# Nanobody mutations against a DUF6471 domain-containing protein

The target was a DUF6471 domain-containing protein from Burkholderiales.

Target sequence: MNWHEQAKQVLRAELVRRGVSVPELAQRLSLLGLEEAPDSLAVKISRGRFQLSFFLQCMSAIGADSVMIGVPRDDHQGEERENTNAPALKAKGNRPASS

Starting nanobody binder, numbered sequentially along the chain: QVQLQESGGGLVQAGGSLRLSCAASGSTSNILYTGWYRQAPGKEREQVAGISRFGVTNYADSVKGRFTISRDNDTVYLQMNSLKPEDTAVYYCAAVVIDRARGGKLTQYWGQGTQVTVSS

Predicted complex (target, then binder):
Amino acid sequence: MNWHEQAKQVLRAELVRRGVSVPELAQRLSLLGLEEAPDSLAVKISRGRFQLSFFLQCMSAIGADSVMIGVPRDDHQGEERENTNAPALKAKGNRPASS
Amino acid sequence: QVQLQESGGGLVQAGGSLRLSCAASGSTSNILYTGWYRQAPGKEREQVAGISRFGVTNYADSVKGRFTISRDNDTVYLQMNSLKPEDTAVYYCAAVVIDRARGGKLTQYWGQGTQVTVSS
């Protein structure tokens, strides 16, 4: 699972839903006191390494008061869910096991 | 609709202090950001400071450490300390408002401006 790609897709999906292009987002962010060139903004979004605080600034700029984000499942999991490769935090038997 | 009324400008000696106020009225619940801007004669308008609806602030390099922006309800303040003659300008507040009924369009509203003059 590439978490940076997931972050990129979540941000891009909200922009598409509201019809806001990256150049338009840059103009809106500028009005809110965050100066960033459209090309630099596009690179930042495409890398998916932005902080949650930046994501929230973008949501504010496009009027998204709340955002529903589906968190991807670990591919390790199925009904024959794997044992545990993950570090020590183990789910108990009465909870969904981790990936 | 948002209306902004500035106050607090005037004449002050270099090294002195002034406190500007920007009182917002109207549909203020949709204000996302309020900024202070200044324009000296013959120069372009520049941003001095701003504050988001969540209290995050930003400042121009030329005023960092001397100016402080704050907000109390619908009034935004700019505390200006250690004033220099080059701070002489007309100071404007502006608010960025989101219109959720019109697809999230942003509109910027401006106050009338207040003169700040710093004598040497």

All structures and effects described here were computed by a prediction model, and none was measured.

## 1. N58S and I98Y

The N58S/I98Y variant was predicted to bind more weakly than the reference, which was the starting design. Binder N58 in CDR2 had grazed target G33, and I98 in CDR3 had lain at the edge of target S60, I62 and G63. The variant could not be placed reliably. Tyrosine may have been too bulky, but the two mutations were not separated.

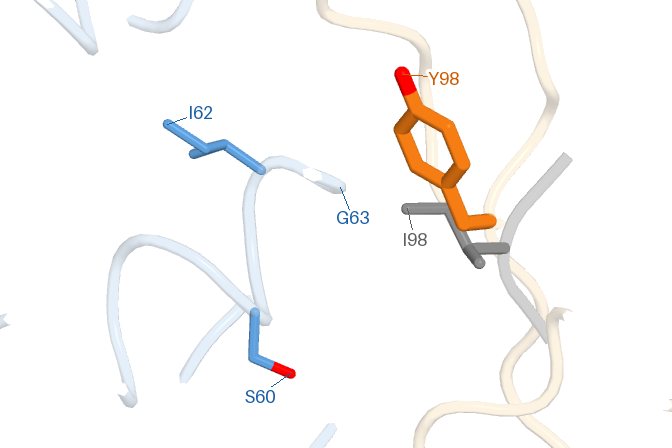
I98Y beside target S60, I62 and G63, with the old side chain in gray, the new one in orange and target residues in blue. These views use one predicted model apiece and draw its polar contacts as dashes; the text counts only contacts that most of the models share.

## 2. Y33I, V96M and L106Q

The predicted consequence of Y33I, V96M and L106Q was weakened binding. Binder Y33 in CDR1 had rested against target L32 and G33. In CDR3, V96 had contacted target L31 and L32, and L106 had contacted target R28 and L31. Reshaping all three, and making one polar, may have disrupted this largely hydrophobic patch, as no dependable pose emerged.

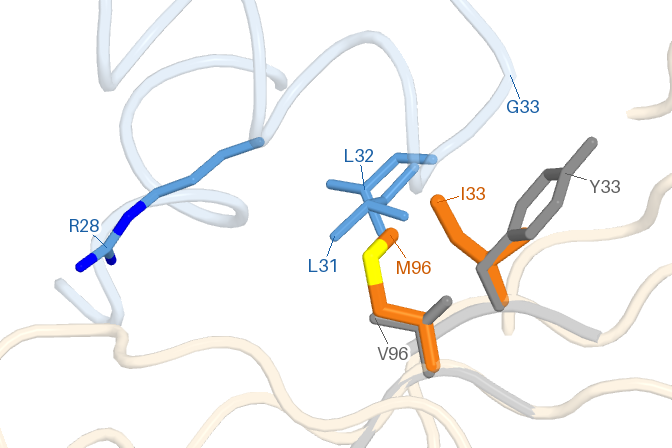
Y33I and V96M laid onto the earlier pose, with target R28, L31, L32 and G33.

## 3. T107A

For modelled binding, T107A was detrimental. Binder T107 in CDR3 had no lasting contact with the target, yet the alanine variant lacked a well-defined pose. The contacts did not explain this result.

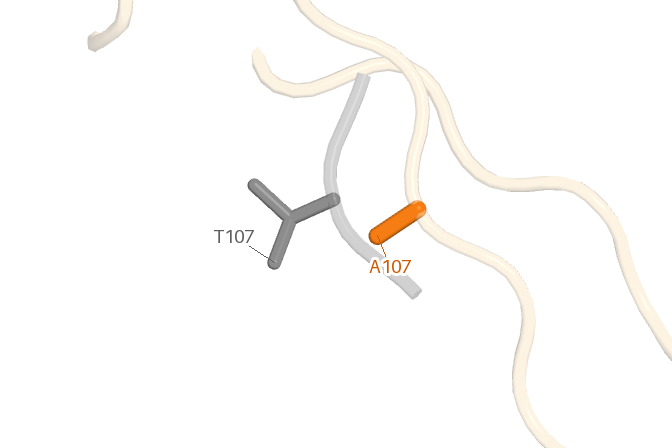
T107A, with no target residue close enough to be drawn.

## 4. Y33I and L106V

With Y33I and L106V, the predicted binding outlook was negative. Both mutations put smaller, β-branched side chains into the binder, which may have fitted poorly where Y33 had met target L32 and G33, and L106 had met target R28 and L31. The binding mode became uncertain even though both replacements were hydrophobic.

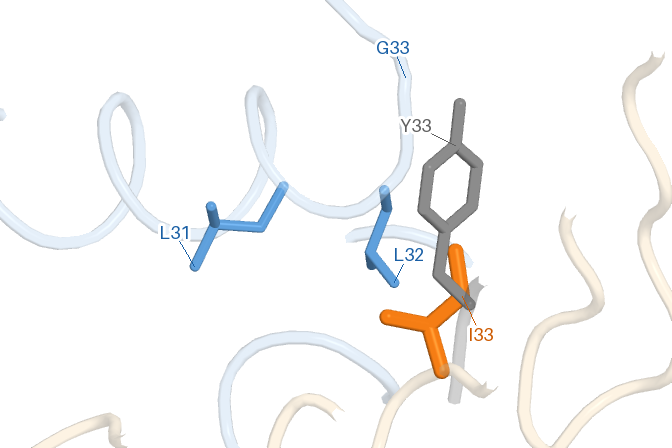
Y33I near target L31, L32 and G33.

## 5. Y33M

The binder with Y33M was predicted to be a far stronger hit than the reference. Whereas tyrosine had lain against target L32 and G33, methionine only brushed target L31, and the binder shifted. Binder V96 lost its packing against target L31 and L32, but CDR2 became engaged. Binder S52 packed against target L32 and hydrogen-bonded to its backbone, and binder R53 hydrogen-bonded to the backbone of target S60.

The gain therefore seemed to come from the new pose, which a flexible, unbranched side chain may have permitted. This design became the reference.

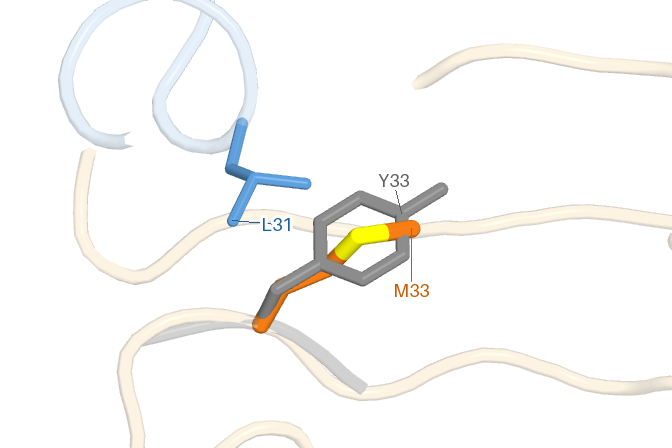
Y33M near target L31, with the old binder laid onto the new pose.

## 6. L32F and I98L

In the L32F/I98L variant, the modelled interaction was weaker than in the reference. Binder L32 in CDR1 had packed against target L32, and phenylalanine also reached target R28 and A61. Binder I98 had fitted against target I62, whereas leucine only skimmed R28, S60, I62 and G63. Either the larger ring or the looser fit at position 98 could have been responsible.

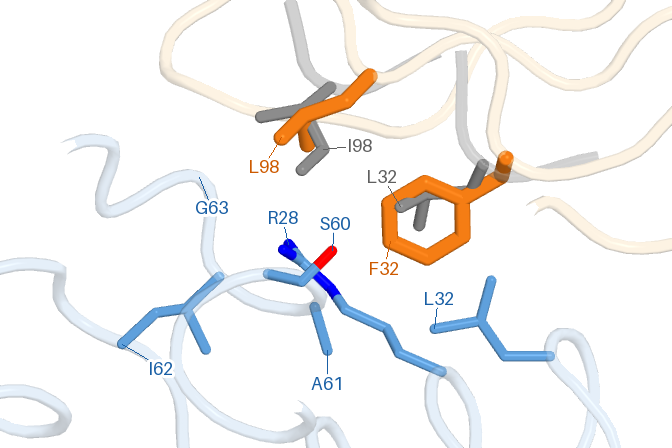
L32F and I98L among target R28, L32, S60, A61, I62 and G63.

## 7. N58K and T107A

The computed consequence of N58K and T107A was strengthened binding. Neither binder position held a steady target contact before or after mutation, so the contacts offered no explanation. T107A alone had been unfavorable in design 3, but that was before Y33M, so the gain could not be assigned to N58K. Both mutations were carried into the new reference.

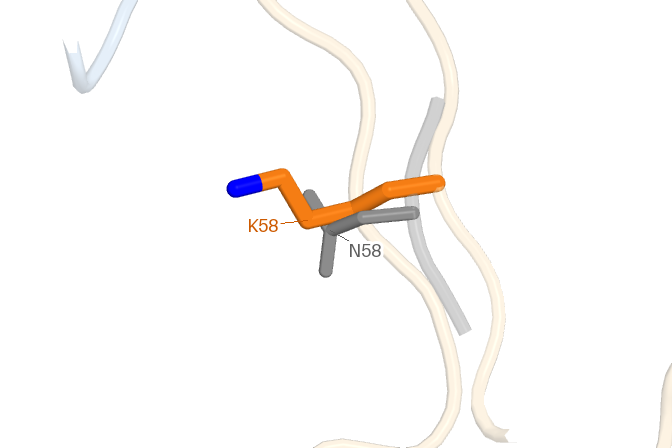
N58K, with no target residue near enough to be shown.

## 8. V56F and R100T

As far as predicted binding went, V56F with R100T was about neutral. In CDR2, binder V56 had packed against target G33, and the larger phenylalanine also covered target L32. In CDR3, R100 had packed against target G63, hydrogen-bonded to its backbone and formed a salt bridge with target D65. The short, uncharged threonine kept none of these contacts. A gain may have offset a loss, and the reference was unchanged.

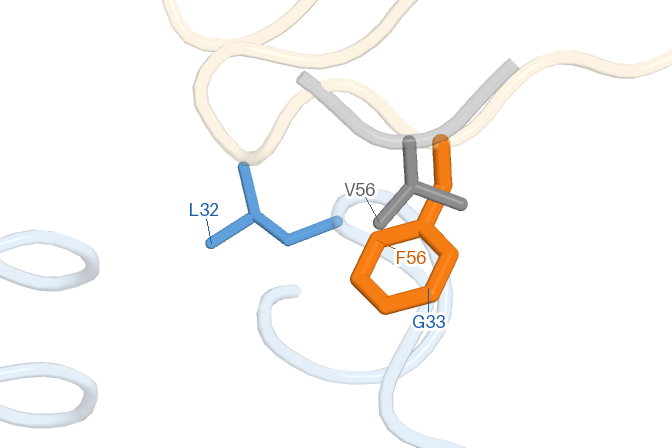
V56F beside target L32 and G33.

## 9. L32H

For L32H, the predicted binding outlook was strongly negative. Binder L32 had formed a leucine-to-leucine contact with target L32, and with histidine no reliable pose was found. A rigid, polar ring was probably a poor match for this nonpolar surface.

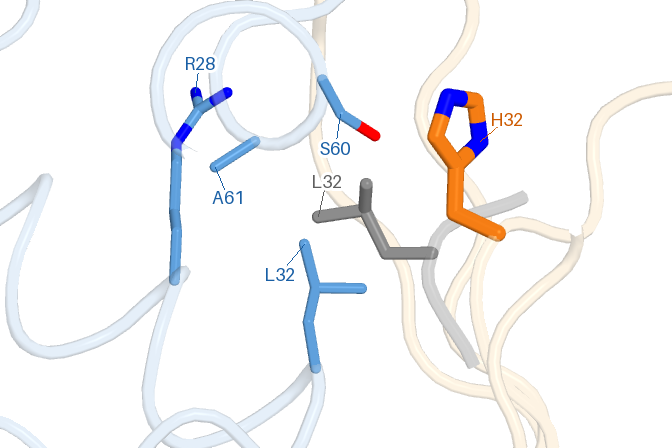
L32H near target R28, L32, S60 and A61.

## 10. F54Q, R100H and G103D

The binder with F54Q, R100H and G103D was a far weaker predicted hit than the reference. Binder F54 in CDR2 had lain across target L32, Q57 and S60, R100 had engaged target G63 and D65, and G103 in CDR3 had grazed target R18. The variant had no well-defined pose. Because the R100 contacts were lost without net cost in design 8, removal of the aromatic ring or replacement of the flexible glycine seemed the likelier cause.

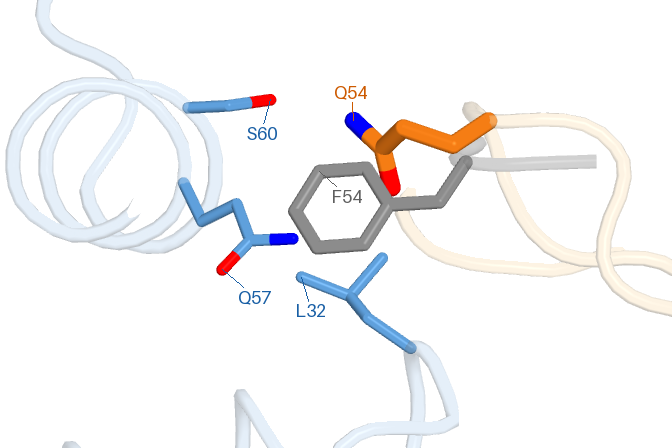
F54Q laid onto the earlier pose, with target L32, Q57 and S60.

## 11. L32T and F54N

The L32T/F54N variant was predicted to hold the target far more weakly than the reference. Binder L32 and F54 had both packed against target L32, and F54 also against target Q57 and S60. Smaller, polar side chains probably stripped much of the hydrophobic cover from that leucine, and the variant could not be positioned with confidence.

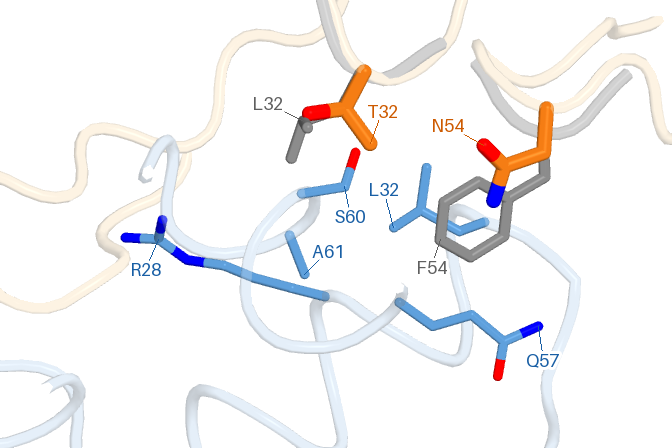
F54N and L32T laid onto the earlier pose, with target R28, L32, Q57, S60 and A61.

## 12. G104N

The modelled consequence of G104N was essentially preserved binding. The backbone of binder G104 in CDR3 had hydrogen-bonded to target R28. Asparagine kept that bond and added one to the backbone of target R18. The extra bond may have done little more than replace one to water, and the reference stayed the same.

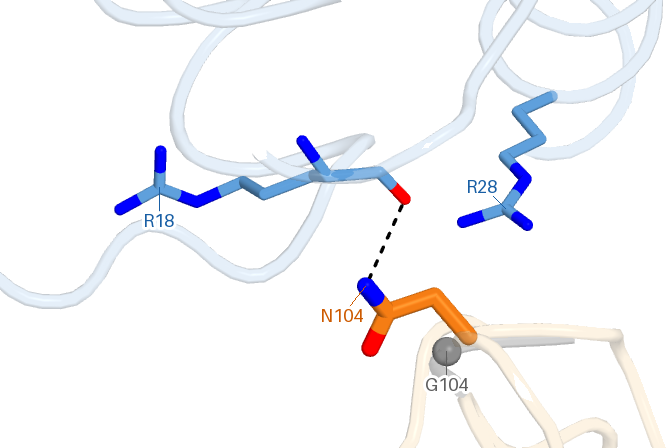
G104N with target R18 and R28.

## 13. L32Y, F54W and G104F

In terms of predicted binding, the combination of L32Y, F54W and G104F was highly detrimental. Binder Y32 extended the leucine's contact with target L32 to R28, L31 and A61, and hydrogen-bonded to the R28 backbone. Binder W54 kept the packing on target L32, Q57 and S60 and added a hydrogen bond to S60. Binder F104 retained its backbone bond to target R28 and leaned on target R18 and G63.

Against these additions, binder R53 lost a hydrogen bond to target S60. Three larger rings may have crowded the interface, although the contacts alone did not account for so large a drop.

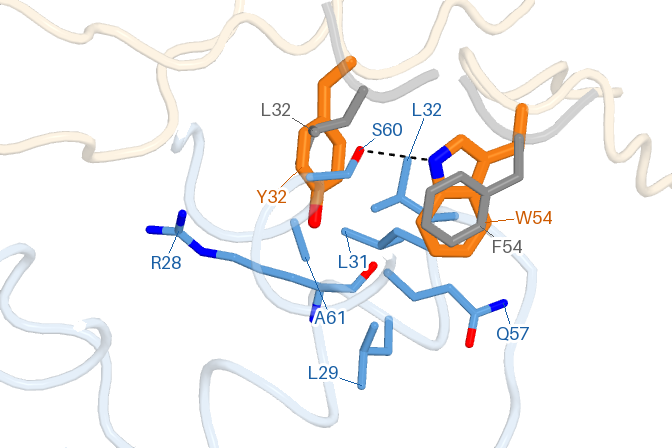
L32Y and F54W among target R28, L29, L31, L32, Q57, S60 and A61.

## 14. R100K

With R100K, the expected binding outlook was roughly neutral. Like arginine, the binder's lysine packed against target G63, hydrogen-bonded to its backbone and formed a salt bridge with target D65. Either long, positive side chain appeared to suit this site, and the reference kept R100.

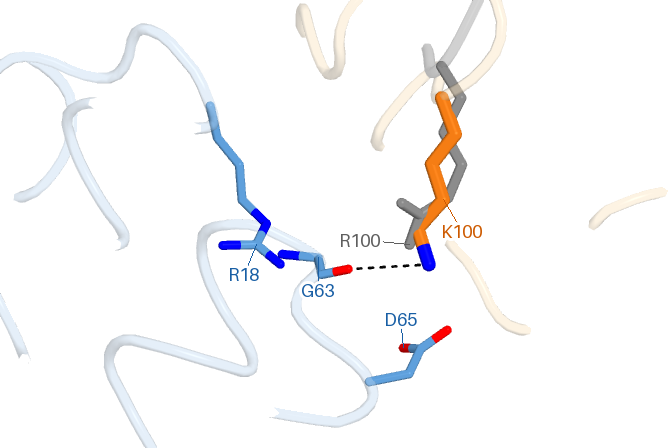
R100K near target R18, G63 and D65.

## 15. M33L, S52D and R53K

The binder with M33L, S52D and R53K was computed to be a far weaker hit than the reference. Binder M33 had brushed target L31, S52 had packed against target L32 and bonded to its backbone, and R53 had hydrogen-bonded to both the backbone and side chain of target S60. No trustworthy pose remained. Aspartate would ordinarily be unable to donate a hydrogen bond as serine does, but any of the three mutations could have contributed.

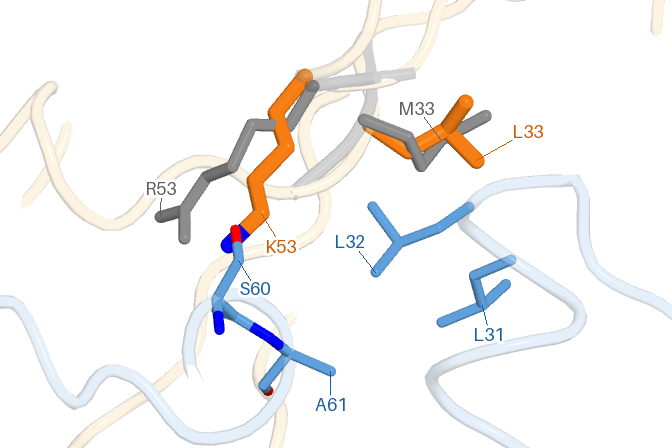
R53K and M33L laid onto the earlier pose, with target L31, L32, S60 and A61.

## 16. F54Y

In the F54Y variant, predicted binding was weaker than in the reference. The binder's tyrosine stayed against target L32 and hydrogen-bonded to target S60, but gave up the packing that phenylalanine had made with Q57 and S60. Accommodating the hydroxyl apparently cost more than the new bond returned.

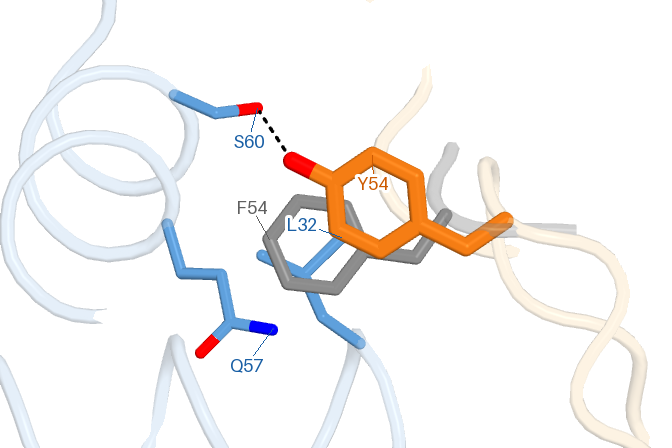
F54Y with target L32, Q57 and S60.

## 17. L32V, S52F and L106W

The predicted consequence of L32V, S52F and L106W was greatly weakened binding. Binder L32 and S52 had both contacted target L32, and binder L106 had rested on target R28. Valine shortened the first side chain, phenylalanine removed the hydrogen-bonding hydroxyl of the second, and tryptophan greatly enlarged the third. The variant had no dependable pose, and the individual effects were not resolved.

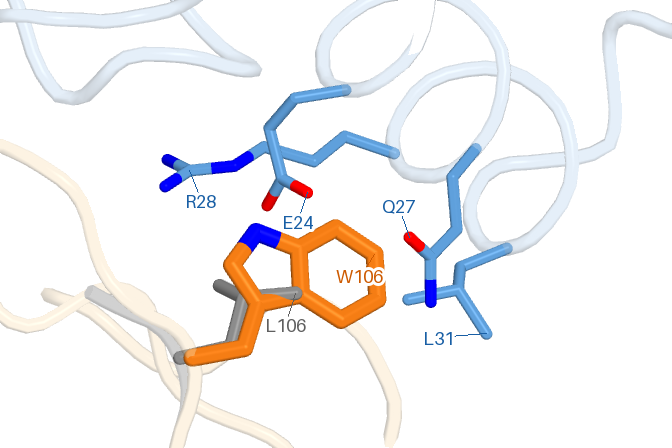
L106W laid onto the earlier pose, with target E24, Q27, R28 and L31.

## 18. V56F, V97A and G104N

For predicted binding, the combination of V56F, V97A and G104N was beneficial. Binder F56 added target L32 to the valine's contact with target G33, while binder L32 lost its own packing against that leucine. Binder N104 again bonded to the backbone of target R18 and kept its backbone bond to target R28. Binder position 97 in CDR3 had no steady target contact with either side chain.

G104N had been neutral alone, which pointed to V56F, V97A or a joint effect. All three mutations entered the new reference.

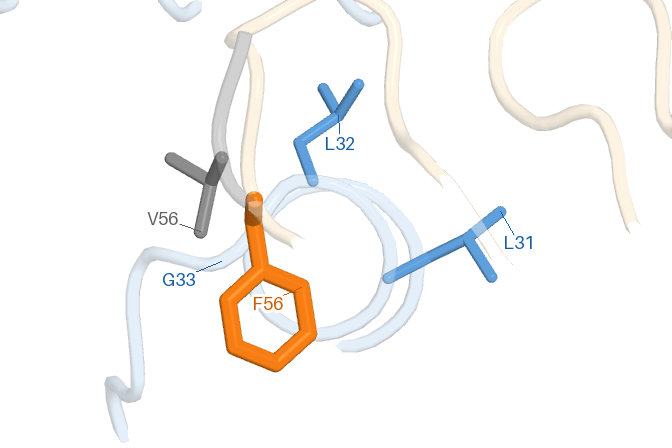
V56F beside target L31, L32 and G33.

## 19. L106F

For L106F, the computed binding outlook was strongly negative. Binder L106 had packed against target R28, and phenylalanine reached target L31 as well. Binder L32 regained its contact with target L32, while binder F56 lost its contact with the same residue. The bulkier side chain may have nudged CDR2 out of its best fit, though these modest changes did not fully explain the drop.

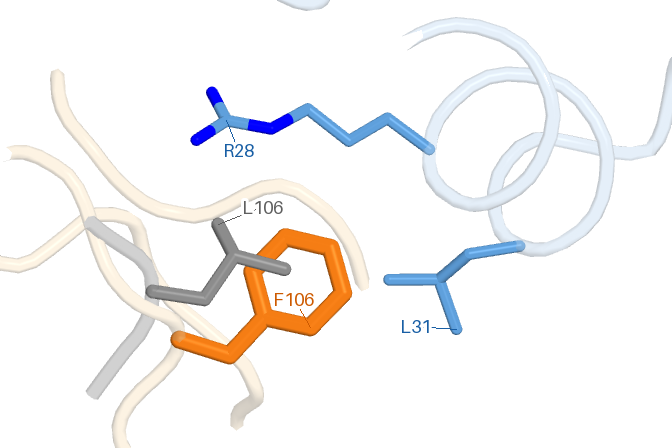
L106F with target R28 and L31.

## The best design and what the target favors

Design 18 was the best overall, carrying Y33M, V56F, N58K, V97A, G104N and T107A. Its modelled interface was well defined, and it was predicted to bind far better than the starting design.

Final sequence: QVQLQESGGGLVQAGGSLRLSCAASGSTSNILMTGWYRQAPGKEREQVAGISRFGFTKYADSVKGRFTISRDNDTVYLQMNSLKPEDTAVYYCAAVAIDRARGNKLAQYWGQGTQVTVSS

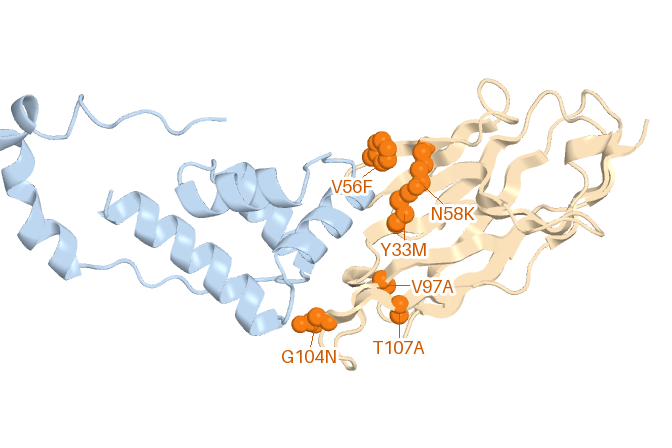
The final complex, with the target in pale blue, the binder in pale orange and side chains that differ from the start as orange spheres.

The predictions favored hydrophobic cover around target L31 and L32, bordered by hydrogen bonds to the target backbone. Binder F54 lay across target L32, L34, Q57 and S60, and F56 covered target L32 and G33. Binder M33 and V96 met target L31, while I98 met target I62 and L106 met target R28. The clearest single-mutation preferences were methionine over tyrosine at binder position 33, phenylalanine over tyrosine at 54, and leucine at both 32 and 106.

The polar contacts came from the small binder S52 at the backbone of target L32, R53 at target S60, and N104 at target R18 and R28. Arginine and lysine served equally at binder position 100, opposite target D65, although that salt bridge did not appear essential.

The predictions argued against polar replacements at binder positions 32 and 54, and against larger rings at 32, 54 and 106. Added contacts often accompanied weaker modelled binding, so the fit of each side chain appeared to matter more than how much of the target it touched.